A helical minibinder against a Pelotomaculum DUF3800 protein

A phenylalanine in a helix near the C-terminus is the landmark of this site on the target, a DUF3800 domain-containing protein from Pelotomaculum. Around it lie a polar loop, further aromatic residues and the chain's last strand. Every structure and binding outcome described here was computed, and nothing was measured.

Target sequence: MIIYVEESGFQKNWTFVAVKIFSEKSARSSVNKWRHYAASISKKFVANEYKDCKTPDQQRQKMLHEISVKGFQFWVVHFVNYRGHKKDYSEAIVKLLMDVDLTDVSLIVLDKVERSKRYMDKHIEKIREEMLCPCNVRWGLSEKEKGIQIADAICGAASRDFNNMTAPSFFYLIKHLKQGVKIIVK

Starting binder, 68 residues: SEAENAALMKQLKIQLERALFIYKMSDSDDAEEFYKLKLKQIEAKYGEAFKDSPELVAEAKAIIKQYQ

Predicted structure:
Amino acid sequence: MIIYVEESGFQKNWTFVAVKIFSEKSARSSVNKWRHYAASISKKFVANEYKDCKTPDQQRQKMLHEISVKGFQFWVVHFVNYRGHKKDYSEAIVKLLMDVDLTDVSLIVLDKVERSKRYMDKHIEKIREEMLCPCNVRWGLSEKEKGIQIADAICGAASRDFNNMTAPSFFYLIKHLKQGVKIIVK
Amino acid sequence: SEAENAALMKQLKIQLERALFIYKMSDSDDAEEFYKLKLKQIEAKYGEAFKDSPELVAEAKAIIKQYQ
Repeated sequence: MIIYVEESGFQKNWTFVAVKIFSEKSARSSVNKWRHYAASISKKFVANEYKDCKTPDQQRQKMLHEISVKGFQFWVVHFVNYRGHKKDYSEAIVKLLMDVDLTDVSLIVLDKVERSKRYMDKHIEKIREEMLCPCNVRWGLSEKEKGIQIADAICGAASRDFNNMTAPSFFYLIKHLKQGVKIIVK
Repeated sequence: SEAENAALMKQLKIQLERALFIYKMSDSDDAEEFYKLKLKQIEAKYGEAFKDSPELVAEAKAIIKQYQ
């Protein structure tokens, strides 16, 4: 199994999601189904990447329906008064993953949140040490990692509910797949 | 307008249900503190939105109390 991690910020409130997916191929299959749907309803929509903040509600709903059907299990952490990635990112990932059963996980892929590879690698080192992590941890780019795009869809839905946004979240479509939801007030 | 106020009252109920939904899903010590904060934010928002109608403010407060 692979864990993909994504994050979404709204002012000082940050939401982090971990999604467990059998393989990169499984993630790709689901994103490709969404791409074919999006192309079928809009000839102008030519996206190689799912980006939740740029995706219309009907297409977001379709992605969350695919996640619901595939049964991708996920975990959420929401931080109130998040102080920024340099200060709080490592704690956020540790809090997200500390209760996850990693015995069947071979890889954790983190969305790249630092411009510098060196700073991102420092976060990974700290996370591995604090968790005594038994598997490989690396960062990835959302445009290359279909699993990060699936995590982005879940994270966007959760963030809309946590931040009381007026736009529909559709998070209720996937609530049966949640394995943990934590709120941390800093 | 009456239509605008009805839409705002519907949105109030939606936001209360979403706050409760998140609280019921959450399994951390801070979940109750977060929920109470959200109820206060909703009360302040709709108190301001309905400030020119004591009747609507009272109705909004009564609805919010059901979630406390």

That phenylalanine is the target's F162. The binder met it with its first two helices, while the loop between them ran along the target's strand from V181 to V185. Each mutant was compared with the baseline, the best design up to that point. Swaps always refer to the binder.

The first mutant combined Q15M and S26H. In helix 1, Q15 had hydrogen-bonded to the backbone of the target's N164, and S26 in the loop had rested against the target's I183. Binding-wise, the mutant was predicted to be severely impaired. No reliable pose emerged. Methionine cannot donate glutamine's hydrogen bond and histidine may crowd the loop, but the two effects could not be separated.

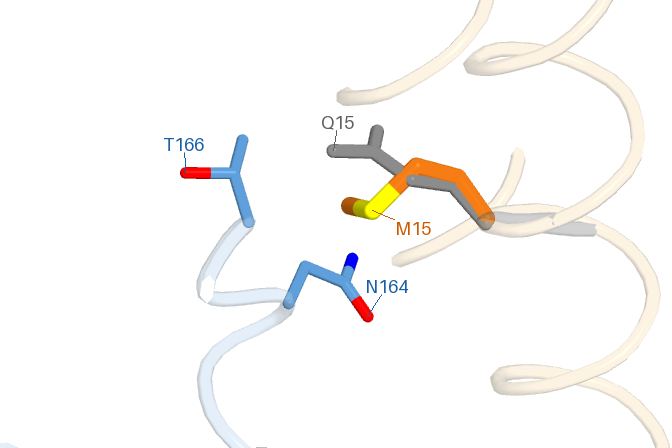
Q15M overlaid on the baseline pose near target N164 and T166, with the old side chain gray, the new one orange and target residues blue. Only one of the repeated predictions is pictured each time, with dashes for its possible hydrogen bonds; the description keeps to bonds found in a majority of the models.

Next came I22L with D30R. I22 had sat against the target's D161, F162 and F171, while D30, in helix 2, had touched target I184 and V185 and hydrogen-bonded to the V185 backbone. This pair was predicted to bind far more loosely, and its placement was uncertain. A reshaped hydrophobic contact or a long cation beside the strand could have been responsible.

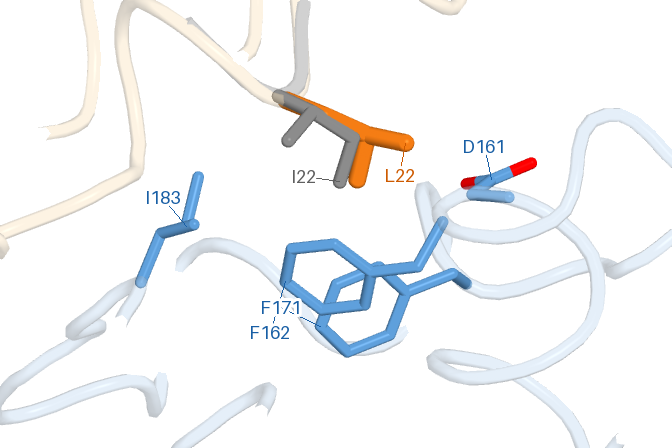
I22L overlaid on the baseline pose, with target D161, F162, F171 and I183.

I22N and M25Y changed the same isoleucine and a methionine that had leaned on the target's F171 and K178. The result was a much looser predicted binder, with no convincing docking. An amide is probably a poor partner for the phenylalanine rings, and tyrosine may have been too bulky.

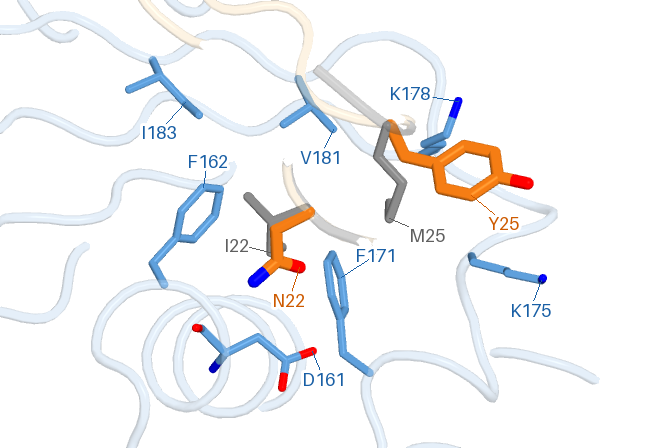
I22N and M25Y overlaid on the baseline pose, with target D161, F162, F171 and K178 among the residues drawn.

D30S and K38Q both fell in helix 2, where D30 had held the target's strand and K38 had hydrogen-bonded to the backbone of target F162. Predicted binding improved greatly, and both swaps entered the baseline. S30 only grazed target I183 and V185, but Q38 hydrogen-bonded to the D161 and F162 backbones and to N164, against which it also packed. The binder's Q41 gained a hydrogen bond to N164, and its M25 and D27 gained a backbone hydrogen bond and a salt bridge, respectively, with target K178. An amide both donates and accepts, which plausibly suits this end of the target helix, although S30 may share the credit.

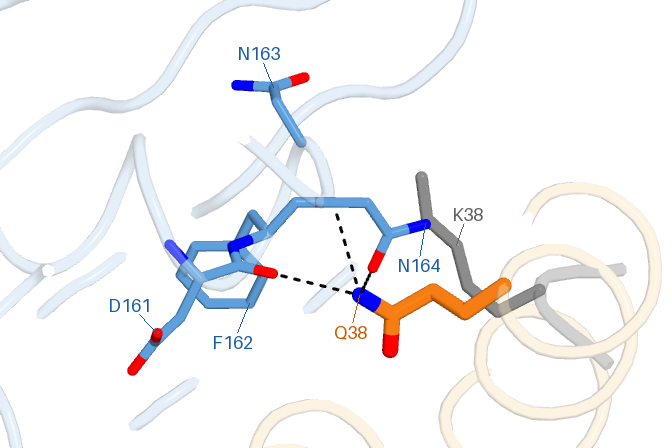
K38Q beside target D161, F162, N163 and N164.

S26N was then paired with F34W. S26 had originally touched target I183, and F34 had nestled among the target's H78, V80, F162 and I183. The prediction was for much weaker binding, without a dependable pose. The indole may have overfilled the space, though the loop swap could also have mattered.

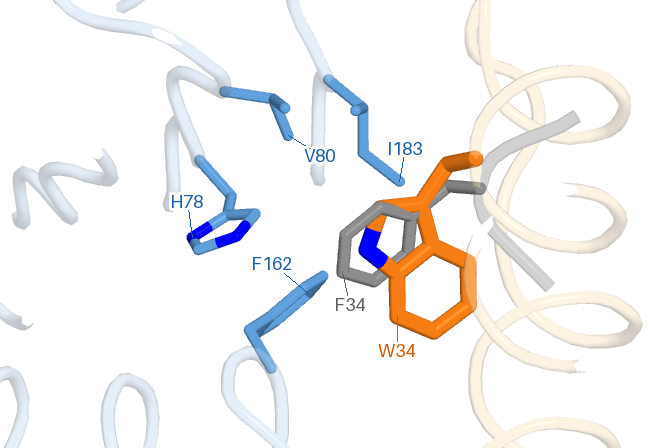
F34W among target H78, V80, F162 and I183.

A7L altered a residue with no lasting target contact, and the accompanying Q38K replaced the glutamine engaging target D161, F162 and N164. Together they gave a far looser binder in the prediction. L7 stayed off the interface, and K38 kept only the hydrogen bond to the F162 backbone. The binder's Q41 and I42 lost target N164, and its K45 lost T166. This suggests that the glutamine helped seat that whole stretch of helix 2.

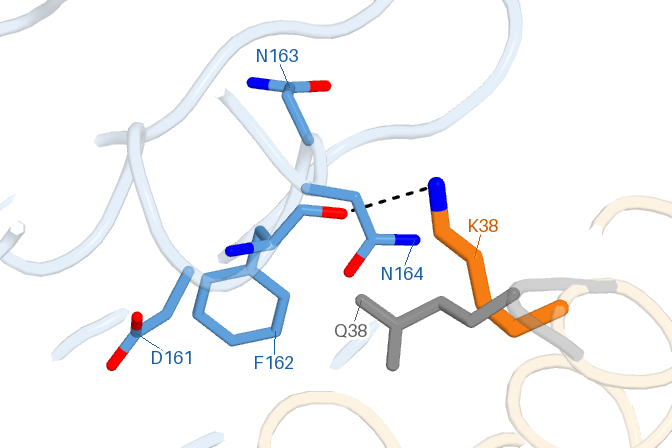
Q38K beside target D161, F162, N163 and N164.

F21Y and I22Y put tyrosines side by side in helix 1. F21 had lain against target F171, Y172 and K175, and I22 against D161, F162 and F171. Modelled binding was badly impaired, and the binder found no clear position. The extra bulk at 22 is the likelier cause, but the added hydroxyl at 21 cannot be excluded.

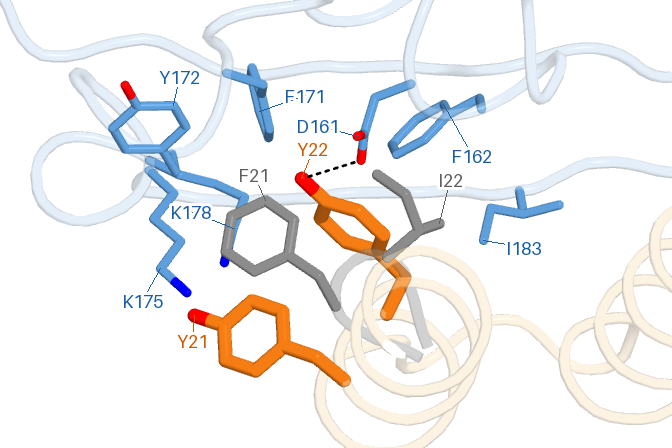
I22Y and F21Y, with target D161, F162, F171, Y172 and K175 among the residues drawn.

I14E, made alone, changed a helix 1 residue that had no consistent contact with the target. The mutant was predicted to bind more tightly and became the baseline. E14 did not engage the target either, although the binder's Q11 now touched target T166. The contacts do not really explain the gain; glutamate may simply suit that spot on the helix better.

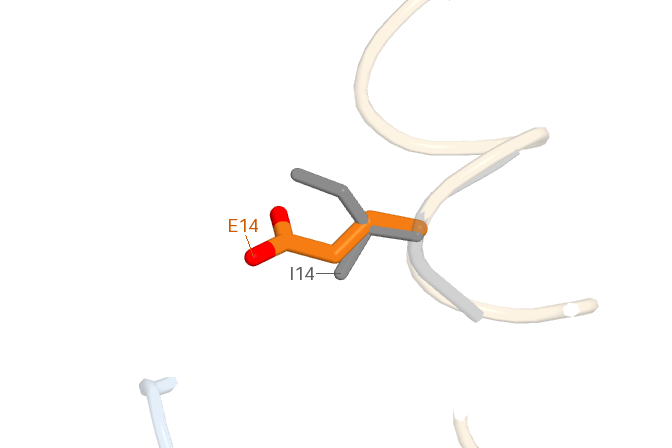
I14E, with no target residue close enough to be drawn.

A31I enlarged an alanine in helix 2 that had just brushed the target's I183. It gave a far looser predicted binder. I31 still only brushed I183, but contacts around the binder's loop shifted. S26 picked up target V181, while D27 lost its salt bridge to K178 and a hydrogen bond to the V181 backbone, and M25 lost K175. The branched side chain may have nudged the loop out of place.

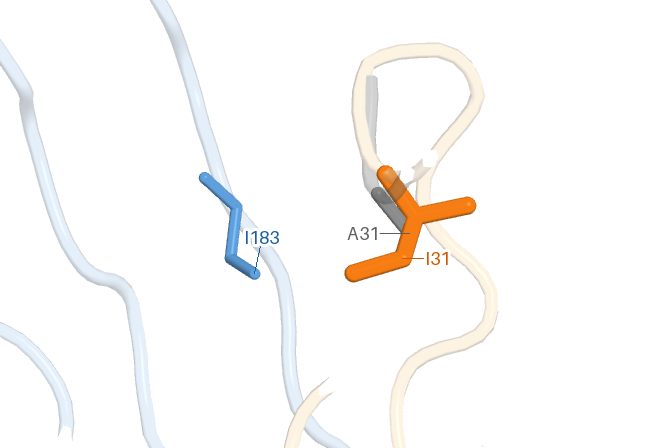
A31I beside target I183.

Q38H and Q41S replaced the glutamines that hydrogen-bonded to target N164, of which Q38 also held the D161 and F162 backbones. In binding terms, the mutant was predicted to be impaired. H38 kept the D161 hydrogen bond and packed against F162 and N164, S41 hardly reached N164, and the binder's Q11 left T166. Losing the hydrogen bonds to N164 is a reasonable explanation, shared between the swaps.

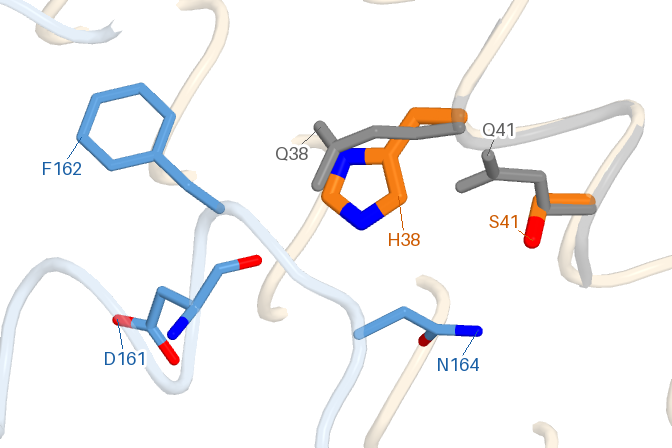
Q38H and Q41S with target D161, F162 and N164.

F34V by itself changed the ring lodged among target H78, V80, F162 and I183. Binding was computed to be much looser, and no trustworthy complex formed. Valine is hydrophobic too, but probably too short to span those residues.

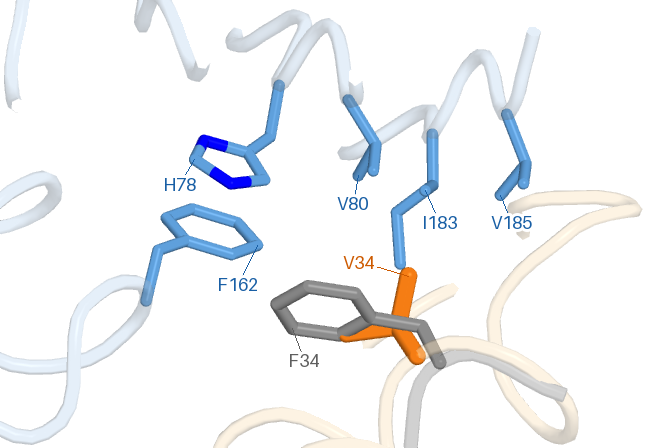
F34V overlaid on the baseline pose, with target H78, V80, F162, I183 and V185.

E33I and F34I changed that same ring and its neighbor, which had rested on target V185. This too was a far looser predicted binder with no settled pose. The swap at 33 was not isolated, but together with the valine result this suggests that a branched aliphatic cannot stand in for the flat ring.

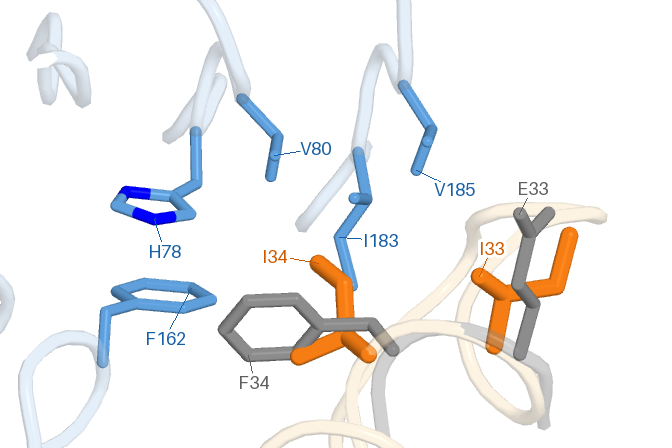
F34I and E33I overlaid on the baseline pose, with target H78, V80, F162, I183 and V185.

M25I came with G47L. M25 had touched target F171, K175 and K178, with a backbone hydrogen bond to K178, whereas G47 in helix 2 had made no regular contact. Predicted binding improved, and both swaps were carried forward. I25 packed against F171, K178 and now V181, though the K175 contact, the hydrogen bond and the binder's D27 salt bridge were gone. L47 stayed clear of the target. Isoleucine may fit this hydrophobic corner better, or replacing glycine may have steadied the helix.

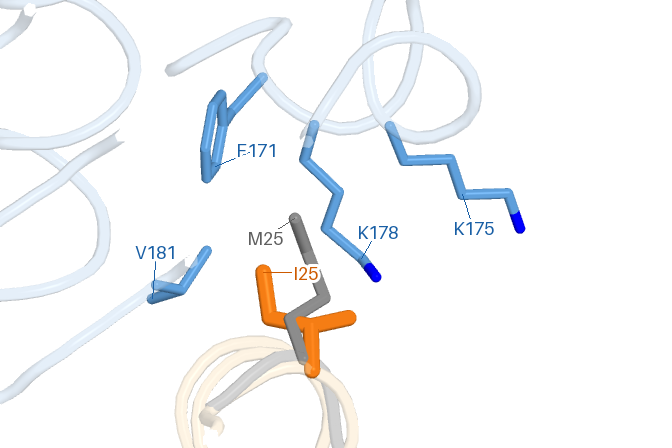
M25I among target F171, K175, K178 and V181.

I22L returned, this time with F34Y, changing two residues that both packed against target F162. The mutant was expected to bind far more loosely. Yet L22 kept the isoleucine's partners, and Y34 kept the phenylalanine's while adding hydrogen bonds to target H78 and the F162 backbone. The binder's R18 gained packing on D161, and its E33 lost V185. These contacts do not account for so large a drop; the cost of burying a hydroxyl, or leucine's different shape, might.

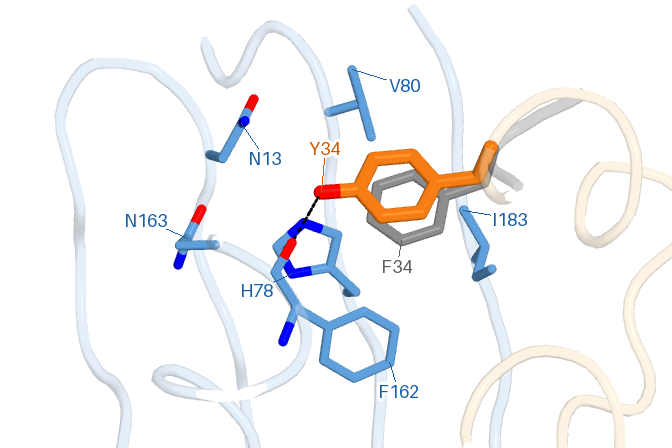
F34Y with target H78, V80, F162 and I183 among the residues drawn.

F21L and Q38S shortened the side chains facing target F171, Y172 and K175 on one side, and D161, F162 and N164 on the other. The outcome was a looser predicted binder. L21 retained only K175, S38 scarcely met F162 and N164, and the binder's I22 lost F171. New contacts from its R18 to D161 and K45 to T166 apparently did not make up for the lost reach.

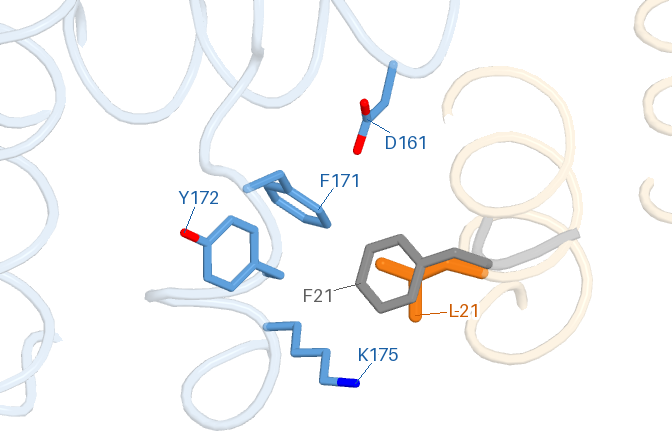
F21L with target D161, F171, Y172 and K175.

I22V was combined with L37F. I22 had bridged target D161, F162 and F171, while L37 in helix 2 had only skimmed V80 and V185. Binding was again impaired in the model. V22 kept D161 and F162 but fell short of F171, and F37 made no lasting contact. The missing methyl group may have mattered, as may the new ring.

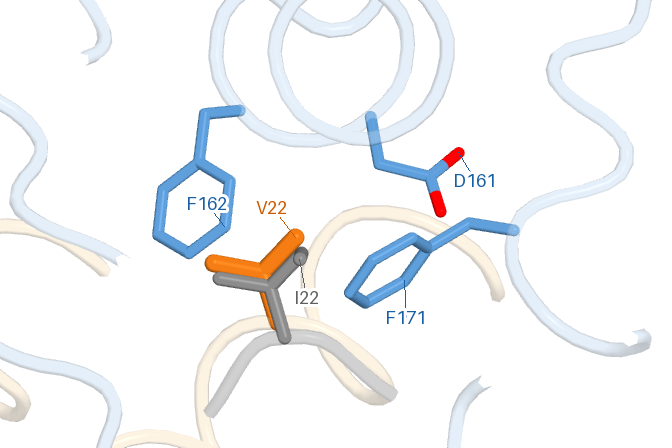
I22V with target D161, F162 and F171.

R18D was made with F21Y. R18 had formed a salt bridge with target D161 and hydrogen-bonded to the backbones of R160, M165 and A167, and F21 had covered F171, Y172 and K175. The prediction was for much looser binding, with no credible pose. Aspartate cannot donate those hydrogen bonds and should repel D161, although the tyrosine's contribution is unknown.

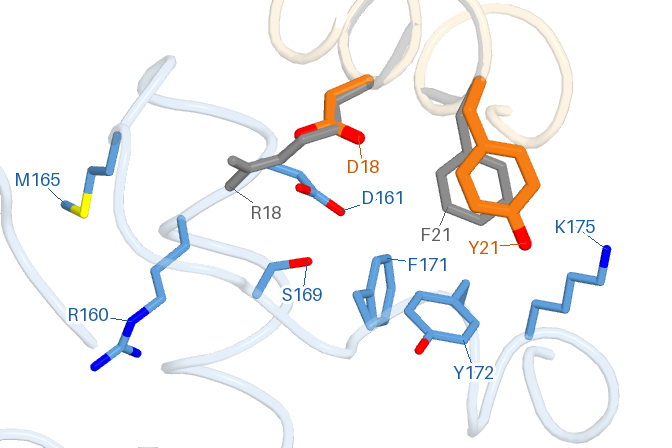
R18D and F21Y overlaid on the baseline pose, with target R160, D161, M165, F171 and Y172 among the residues drawn.

Q38E exchanged the amide serving target D161, F162 and N164 for a carboxylate of nearly identical shape. It produced a far looser predicted binder that could not be placed with confidence. Glutamate has no side-chain donor for backbone carbonyls and brings a negative charge near D161, so the glutamine's chemistry seems to have mattered beyond its size.

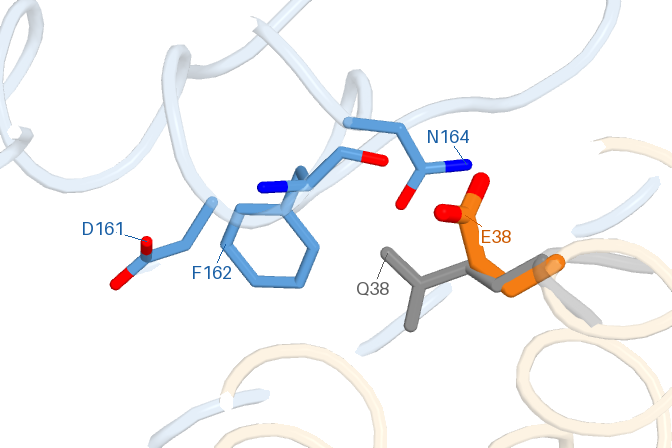
Q38E overlaid on the baseline pose, with target D161, F162 and N164.

The best design overall carried I14E, M25I, D30S, K38Q and G47L. It was predicted to bind far better than the starting binder, with a confidently modelled interface.

Final binder: SEAENAALMKQLKEQLERALFIYKISDSDSAEEFYKLQLKQIEAKYLEAFKDSPELVAEAKAIIKQYQ

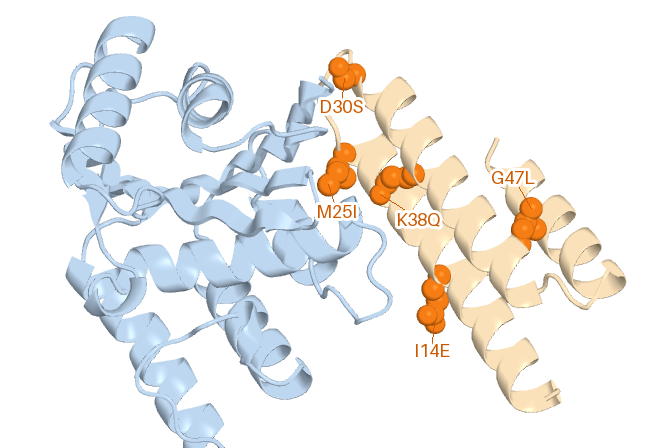
The whole final complex, with the target pale blue, the binder pale orange and the side chains that differ from the start as orange spheres.

For this target, the predictions favor a hydrophobic center with well-matched polar edges. On the binder, they favor phenylalanine at 34 against target H78, V80, F162 and I183, and F21, I22 and I25 around target F171. At the polar edge they favor glutamine at 38 for the D161 and F162 backbones and N164, supported by Q41, and arginine at 18 for D161 and the nearby backbone. The binder's D27 and S28 hold the target's strand, with small residues at 30 and 31 just beyond, and glutamate is preferred to isoleucine at 14, off the interface.

The clearest things to avoid, each tested alone, are valine at 34, glutamate at 38 and isoleucine at 31. Evidence from paired swaps is less certain, but it argues against other replacements at 21, 22, 34 and 38, and against an acid at 18.